# Fitting a nanobody to a Weissella copper-binding protein

A proline sits between two closely spaced cysteines, right where a loop turns into a helix. It is the landmark of our target, a copper-binding protein from Weissella, and the sequence here may be just one domain of that protein.

The target: MANFKVTMQLDDLSCPSCMIKIQKALTGQPGLSKLNVLFNASKIKLVLDDTANNIENIQNILNHLGYPVQKVTVKE

The starting binder, a nanobody (VHH): QVQLQESGGGLVQAGGSLRLSCVASGRSVSNDMMVWFRQAPGKERKFVAAIHEDVTVYAESVKGRFTISRDNAKNTVHLQMNSLKPEDTAVYYCHSENLRTGVEYWGKGTQVTVSS

This is the structural model for those sequences.
């Protein structure tokens, strides 16, 4: 069991529609909470319950949307 | 052809509230992404808030203080601005984008001035 604070660095987000697409896609995922899409920093912050989801799944979702993750930082 | 007209700007004391409106004409924008941007003098235009269907997103600097909403029957988008700060001083622009075609329209802007 653990709730992890996750920050994902993306390539530059250049449009508000990118934020809307990311928000829609991740809001439906189990085990994610406190989702925050940071437009100016091009980052996504969330809290992960690693018994319900995992970093790889989140990255796959973002990659399929066209927003590849460049760096992931995880803290307890 | 879409025309966007903002209203509701003005001078307000810090801590106060304003409600901006953006009325679209020419066609319905109910399926468009509607966006508020702002531009302070000498600065780049910055994203404030967007709405598409039921999904809203906000810049970090305004989250919790500003609320974007729309009234499709009146072809209008609103920005409720509470707890205003001098840093919110800017010209606020309404923007529409059809996400399928990429066609965009911009309003002429409305000035918001927040005094301390």
């Amino acid at each position: 069991m653990a709730n992890f604070k996750v920050t994902m660095q993306l390539d530059d987000l250049s449009c508000p529609s990118c934020m809307i697409k990311i928000q829609k896609a991740l809001t439906g995922q189990p085990g994610l909470s406190k989702l925050n899409v940071l437009f100016n920093a091009s980052k996504i912050k969330l809290v992960l319950d690693d018994t319900a989801n995992n970093i790889e799944n989140i990255q796959n979702i973002l990659n399929h949307l066209g927003y590849p993750v460049q760096k992931v930082t995880v803290k307890e | 052809q879409v025309q966007l007209q903002e209203s509701g700007g003005g001078l307000v004391q810090a801590g106060g509230s304003l409600r901006l409106s953006c009325v679209a004409s020419g066609r319905s924008v109910s399926n468009d992404m509607m966006v508020w941007f702002r531009q302070a003098p000498g600065k780049e235009r910055k994203f404030v808030a967007a709405i598409h269907e039921d999904v809203t997103v906000y810049a970090e600097s305004v989250k919790g203080r500003f609320t974007i909403s729309r009234d499709n029957a009146k072809n209008t988008v609103h920005l409720q601005m509470n707890s205003l700060k001098p840093e919110d001083t800017a010209v606020y622009y309404c923007h529409s984008e059809n996400l399928r075609t990429g066609v965009e329209y911009w309003g002429k802007g409305t000035q918001v001035t927040v005094s301390s």

Every structure and binding effect below is computed, and none has been measured. Numbering runs sequentially along each chain, without an antibody numbering scheme.

The target's proline is P16, which follows C15 and shares a helix with S17, M19, I20, Q23 and K24. Each design adds mutations to the incumbent, the best binder so far, and is compared with it. We begin with a nanobody that has no reliable predicted placement on the target.

## Design 1: E53->N, V55->N, V57->G

Assuming the binder acquires E53->N, V55->N and V57->G, the complex is predicted to be less stable. Together they strip the binder's CDR2 loop of a negative charge and two hydrophobic side chains. Less nonpolar surface could mean less to bury, but neither version docks convincingly, so no contacts can confirm that. The starting nanobody stays.

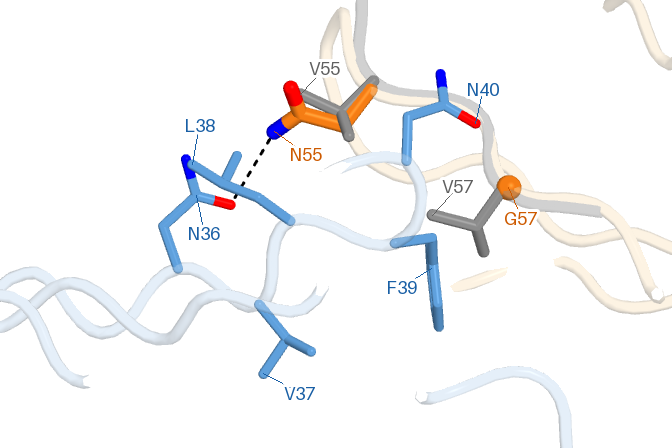
V55->N and V57->G by target residues N36 to N40, with the old binder laid onto the new pose, old side chains in gray, new ones in orange and target residues in blue. Dashes in these pictures mark polar contacts in a single prediction; the text goes by what most predictions agree on, which may be fewer bonds.

## Design 2: E53->F, L99->Y

The expected consequence of E53->F in CDR2 and L99->Y in CDR3 is weakened binding. Aromatic rings offer broad surfaces for packing, but they need a matching surface opposite them. The binder's position remains uncertain, leaving the decline unexplained, and both mutations are dropped.

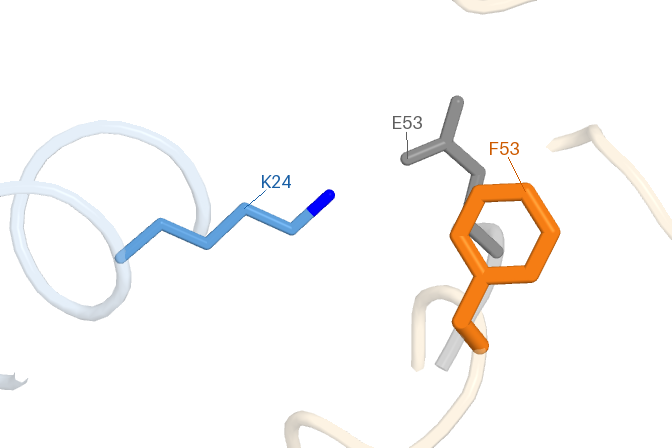
E53->F with the target's K24.

## Design 3: H52->D, E53->D, E104->S

The variant with H52->D, E53->D and E104->S is thought to be about as able to bind as the incumbent. It places two short acids side by side in CDR2 and removes an acid from CDR3. Moving charge around in this way yields no dependable pose, and the incumbent holds.

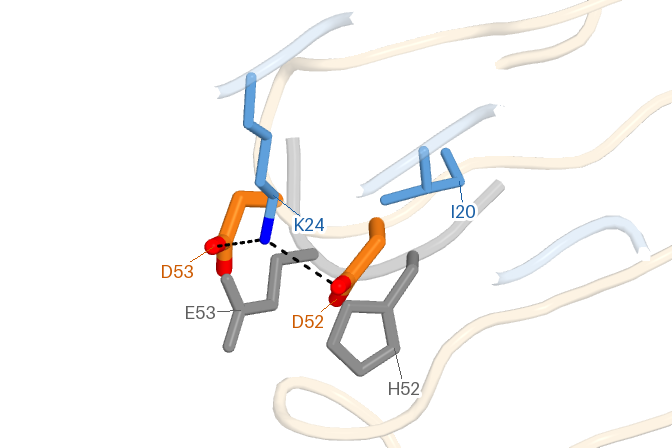
H52->D and E53->D with the target's I20 and K24.

## Design 4: H52->D, E53->D

In the model, H52->D and E53->D render the binder roughly as sticky as before. This is the same CDR2 pair with E104 left alone, so the serine at 104 apparently matters little in this background. The placement is still unresolved, and nothing carries forward.

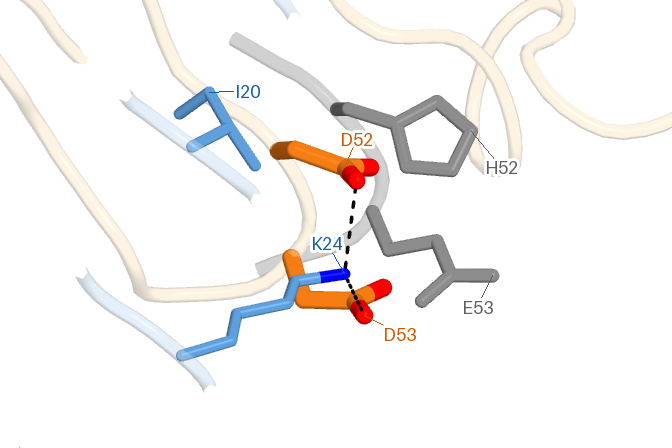
H52->D and E53->D, again with the target's I20 and K24.

## Design 5: V35->F, E53->D

With V35->F and E53->D, the modelled complex becomes less stable. E53->D also appears in the two neutral designs above, which casts suspicion on the bulkier ring at CDR1 position 35. That is only an inference, since the partner mutations differ and there is no trustworthy interface to inspect. The pair is discarded.

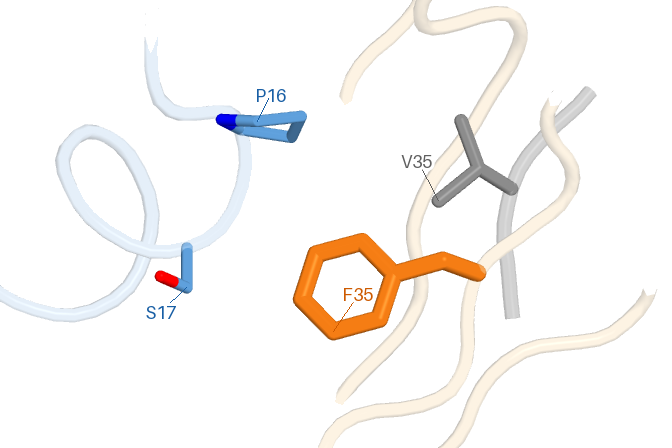
V35->F with the target's P16 and S17.

## Design 6: M33->L, V35->F, A50->S

The predicted result of M33->L, V35->F and A50->S is weaker binding. In CDR1 a flexible methionine becomes a branched leucine and the phenylalanine returns, while CDR2 gains a hydroxyl. Both designs with F35 fare worse, though neither isolates it or settles on the target. We keep the starting sequence.

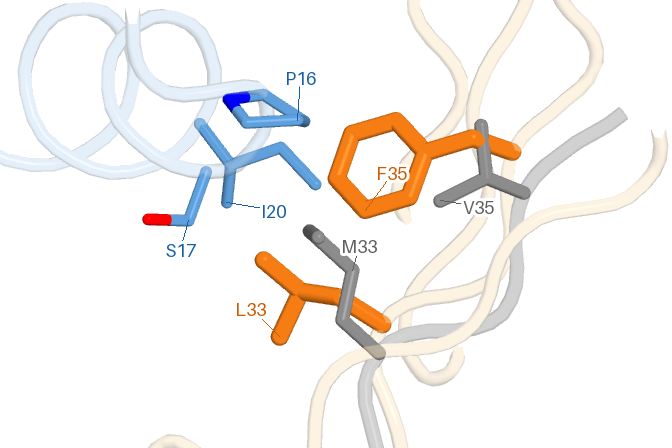
M33->L and V35->F with the target's P16, S17 and I20.

## Design 7: M33->K, H52->V

The M33->K and H52->V variant is expected to be less able to bind. Lysine puts a charge on a formerly nonpolar CDR1 position, and valine replaces a polar ring in CDR2. Burying a charge is costly, but without a credible pose we cannot tell whether that happens here. The incumbent is unchanged.

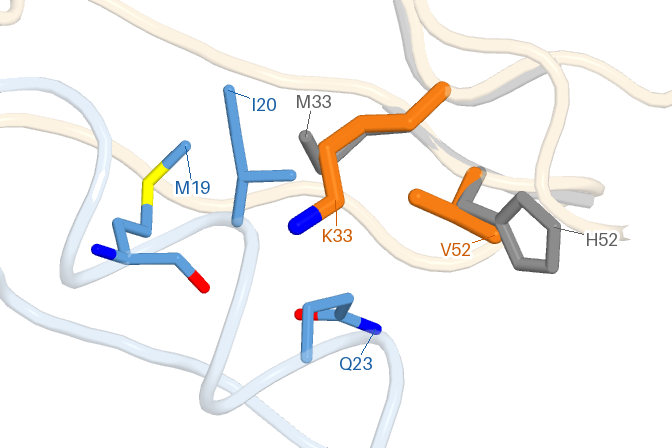
M33->K and H52->V with the target's M19, I20 and Q23, the old binder laid onto the new pose.

## Design 8: H52->Y, V57->I

H52->Y and V57->I make the binder about as sticky as the incumbent, by prediction. Both enlarge a CDR2 side chain while keeping much of its character, ring for ring and branched for branched. The extra bulk establishes no clear docking position, and neither mutation is kept.

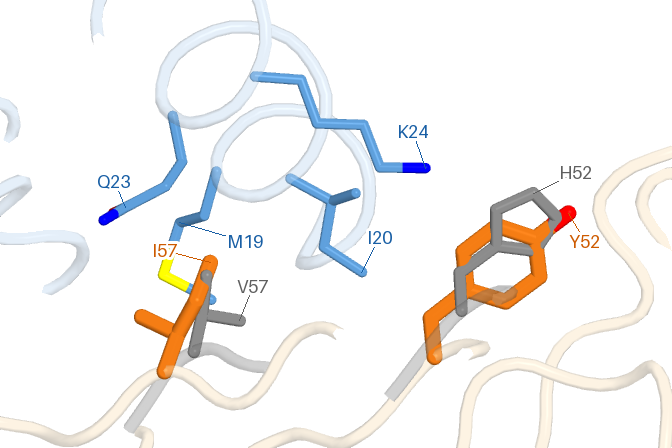
V57->I and H52->Y with the target's M19, I20, Q23 and K24.

## Design 9: V55->L, V57->W, L99->R

Once the binder acquires V55->L, V57->W and L99->R, the complex is predicted to be far more stable. A well-defined pose appears where there was none. In CDR2, W57 lies across the target's M19, I20 and Q23 and hydrogen bonds to Q23, while L55 also rests against that glutamine. From CDR3, R99 leans on I20.

Tryptophan plausibly suits this helix because its broad ring can cover methionine and isoleucine while offering an NH to a polar neighbor. Arginine's long stem can pack too. The three mutations share the credit, and this design becomes the incumbent.

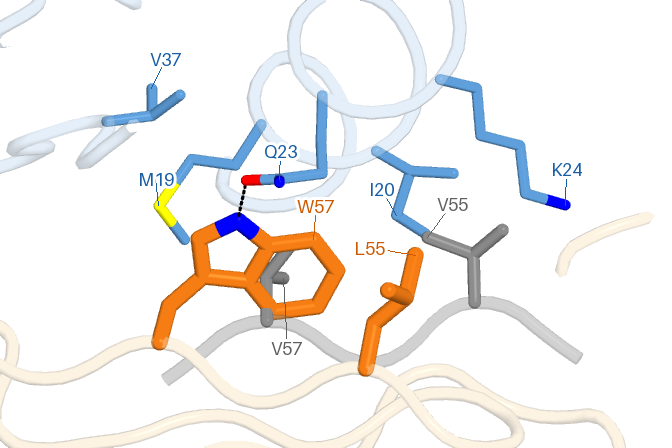
V57->W and V55->L with the target's M19, I20, Q23, K24 and V37.

## Design 10: W57->V, R99->L

The computed consequence of W57->V and R99->L is greatly weakened binding. These reversions remove the ring spanning the target's M19, I20 and Q23, its hydrogen bond, and the arginine against I20. The defined pose disappears. L55 is still present, so it evidently cannot do the job alone. W57 and R99 stay.

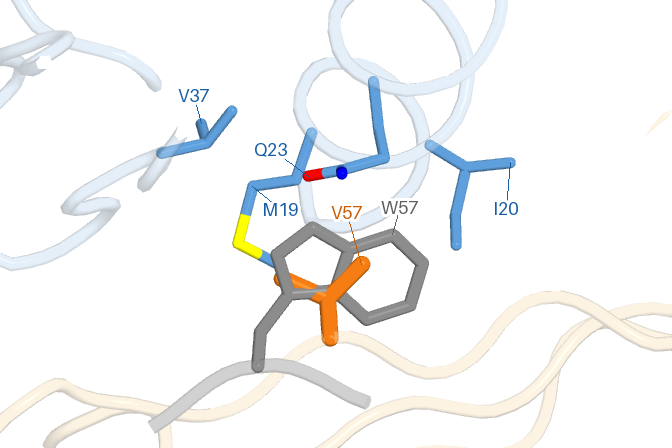
W57->V with the target's M19, I20, Q23 and V37.

## Design 11: M33->D, V35->W

M33->D and V35->W are thought to leave the binder much less able to bind. In the incumbent, M33 nestles against the target's P16, S17 and I20, and V35 meets P16. The variant has no reliable pose. An acid probably fits this largely nonpolar patch poorly, and tryptophan may crowd the rigid proline, echoing the F35 designs. Either could be responsible, and both are rejected.

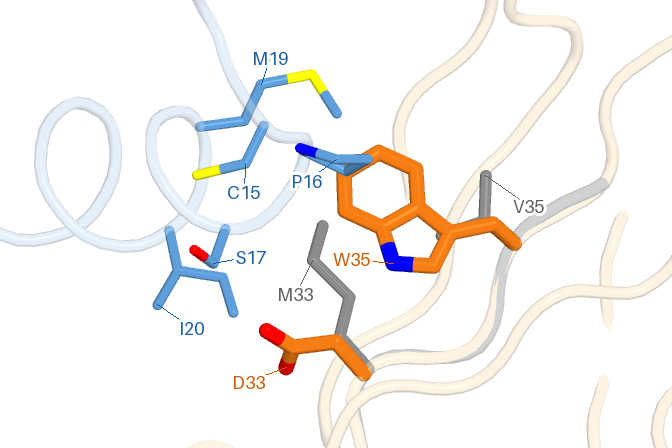
M33->D and V35->W with the target's C15, P16, S17, M19 and I20, the variant laid onto the earlier design's pose.

## Design 12: H95->G, E97->D

In the prediction, H95->G and E97->D render the binder stickier. Both lie in CDR3. Position 95 has no consistent target contact before or after, and where E97 hydrogen bonds to the target's S17, the shorter D97 only grazes it.

The gains appear elsewhere. The binder's R100 now packs against S17 and forms a backbone hydrogen bond with it, and framework residue F37 meets the target's F39, although R99 loses its contact with I20. Smaller side chains may let the loop settle differently. Both mutations join the incumbent.

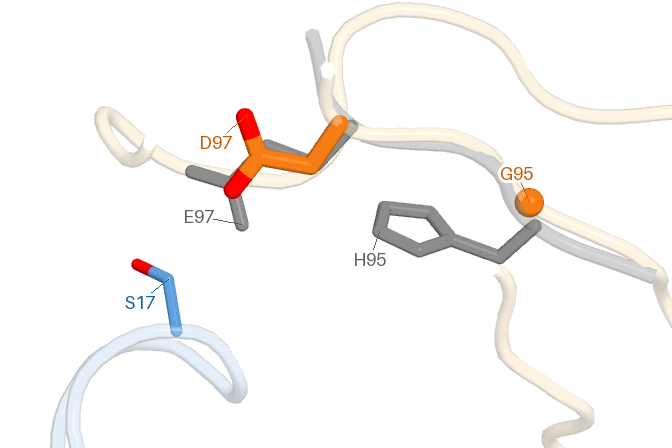
E97->D and H95->G with the target's S17.

## Design 13: W57->V, D97->E

Given W57->V and D97->E, the complex is expected to be far less stable. The binder gives up W57's packing on the target's M19, I20 and Q23, and no convincing placement survives. E97 is compatible with a good pose in design 9, whereas both designs that revert W57 lose theirs. The tryptophan is therefore the likelier cause, and the incumbent keeps both W57 and D97.

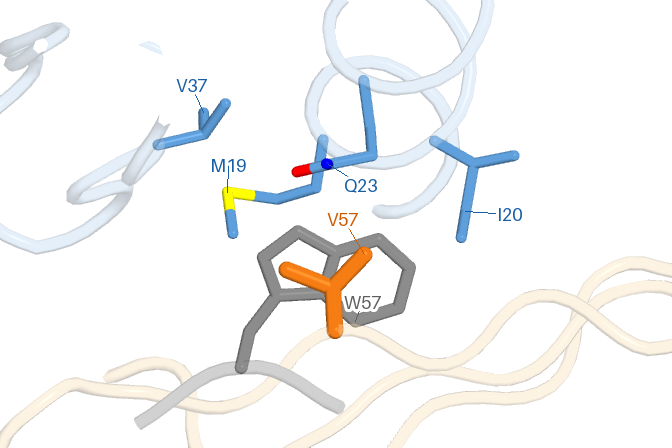
W57->V, once more with the target's M19, I20, Q23 and V37.

## Design 14: V29->T, A59->Q, E104->D

The modelled effect of V29->T, A59->Q and E104->D is roughly preserved binding. Positions 29 in CDR1 and 104 in CDR3 make no lasting target contact in either form. In CDR2, Q59 merely brushes the target's N40, as alanine does. The binder's K46 picks up packing on N40 with no evident benefit. These edge positions seem tolerant, and the incumbent remains.

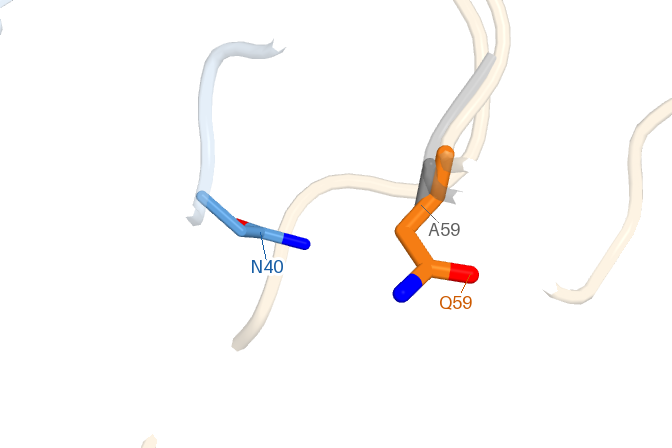
A59->Q with the target's N40.

## Design 15: L55->G, Y58->H, V103->L

The L55->G, Y58->H and V103->L variant is predicted to be much less able to bind, and its pose becomes uncertain. Glycine deletes the side chain resting on the target's Q23. Histidine replaces a CDR2 tyrosine that only skims L38, and leucine enlarges the CDR3 valine sitting against P16. Lost packing and crowding at the proline are both plausible causes. None of the three is retained.

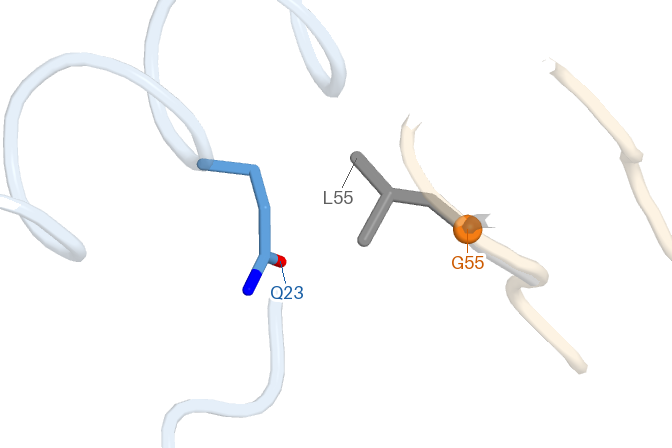
L55->G with the target's Q23, the variant laid onto the earlier design's pose.

## Design 16: H52->S, G102->I

H52->S and G102->I render the binder far less sticky in the computation. S52 still contacts the target's I20, though serine has less surface to offer than histidine. In CDR3, G102 lightly touches C15 and S17, while I102 grazes only C15.

The binder's R100 loses its packing on S17, and R99 replaces it as the positive charge uncomfortably near the target's K24. Replacing a flexible glycine may reshape the loop, but these shifts only partly explain so large a drop. The incumbent stands.

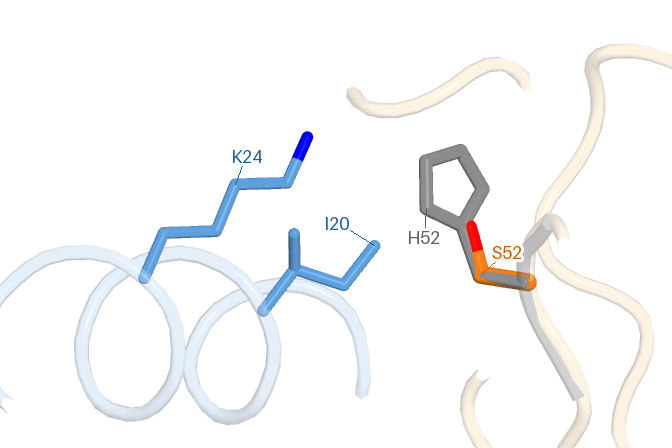
H52->S with the target's I20 and K24.

## Design 17: D32->Y, E104->D

Assuming the binder gains D32->Y in CDR1 and E104->D in CDR3, the complex is predicted to be more stable. Neither position holds a steady target contact before or after, so the effect looks indirect.

The binder's D97 now packs against the target's S17 and hydrogen bonds to its backbone, and R99 also reaches S17. R100 gives up its hydrogen bond and packing there, but moves away from the like charge of K24. E104->D also appears in neutral design 14, which hints at a role for Y32 without isolating it. Both carry forward.

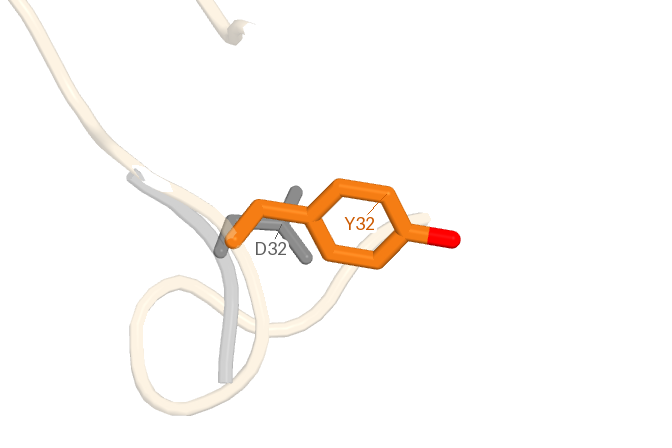
D32->Y, with no target residue close enough to be drawn.

## Design 18: H52->D, R99->L

The expected consequence of H52->D and R99->L is sharply weakened binding. D52 still meets the target's I20, but sets a charge against a hydrophobic side chain. L99 only skims S17 and I20, where the longer arginine packs on both.

Farther away, W57 loses its hydrogen bond to Q23, and the binder's E60 trades a salt bridge with the target's K45 for a hydrogen bond to N36. The whole interface may have shifted. H52->D looks harmless in designs 3 and 4, but those have no defined interface to disturb. Both mutations are dropped.

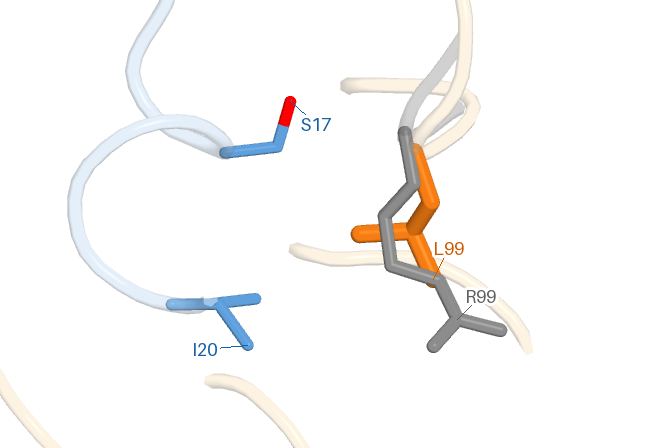
R99->L with the target's S17 and I20.

## What this target wants

The overall best is design 17, which carries D32->Y, V55->L, V57->W, H95->G, E97->D, L99->R and E104->D. It has a confidently modelled interface and is predicted to bind far better than the start.

Its sequence: QVQLQESGGGLVQAGGSLRLSCVASGRSVSNYMMVWFRQAPGKERKFVAAIHEDLTWYAESVKGRFTISRDNAKNTVHLQMNSLKPEDTAVYYCGSDNRRTGVDYWGKGTQVTVSS

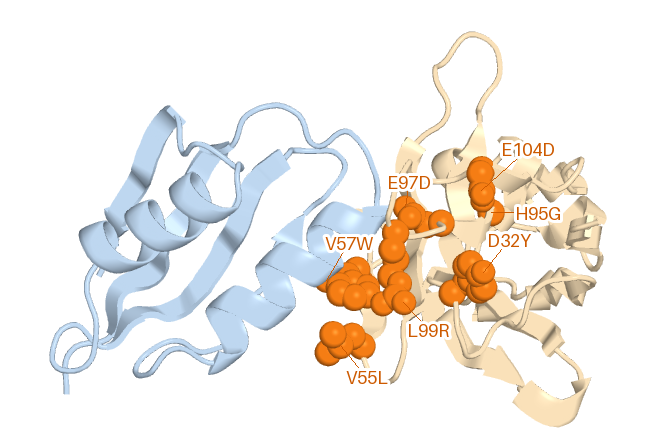
The whole final complex, with the target in pale blue, the binder in pale orange and side chains that differ from the start as orange spheres.

The predictions favor covering the target's helix with well-fitted, largely nonpolar side chains. The strongest case is for a large aromatic at binder position 57, where tryptophan spans M19, I20 and Q23 and hydrogen bonds to Q23. L55 supports it at Q23, and H52 adds packing on I20. Around the target's P16, the favored binder residues are a flexible M33 and compact valines at 35 and 103.

Polar contacts complete the modelled fit. The binder's short, acidic D97 hydrogen bonds to S17, and the long R99 lies against S17 and I20. The binder's E53 and E60 form salt bridges with the target's K24 and K45, and E60 also packs on L38. From the framework, F37 contacts P16 and F39, while F47 contacts M19 and F39 and makes a backbone hydrogen bond to N40.

Although every mutation here comes with at least one other, the predictions lean against shrinking binder positions 55, 57 or 99, adding bulk at 35, 102 or 103, and putting a charge at 33 or a small polar or acidic residue at 52. They favor keeping the packing on the helix intact, with acids facing the target's lysines and arginines clear of K24.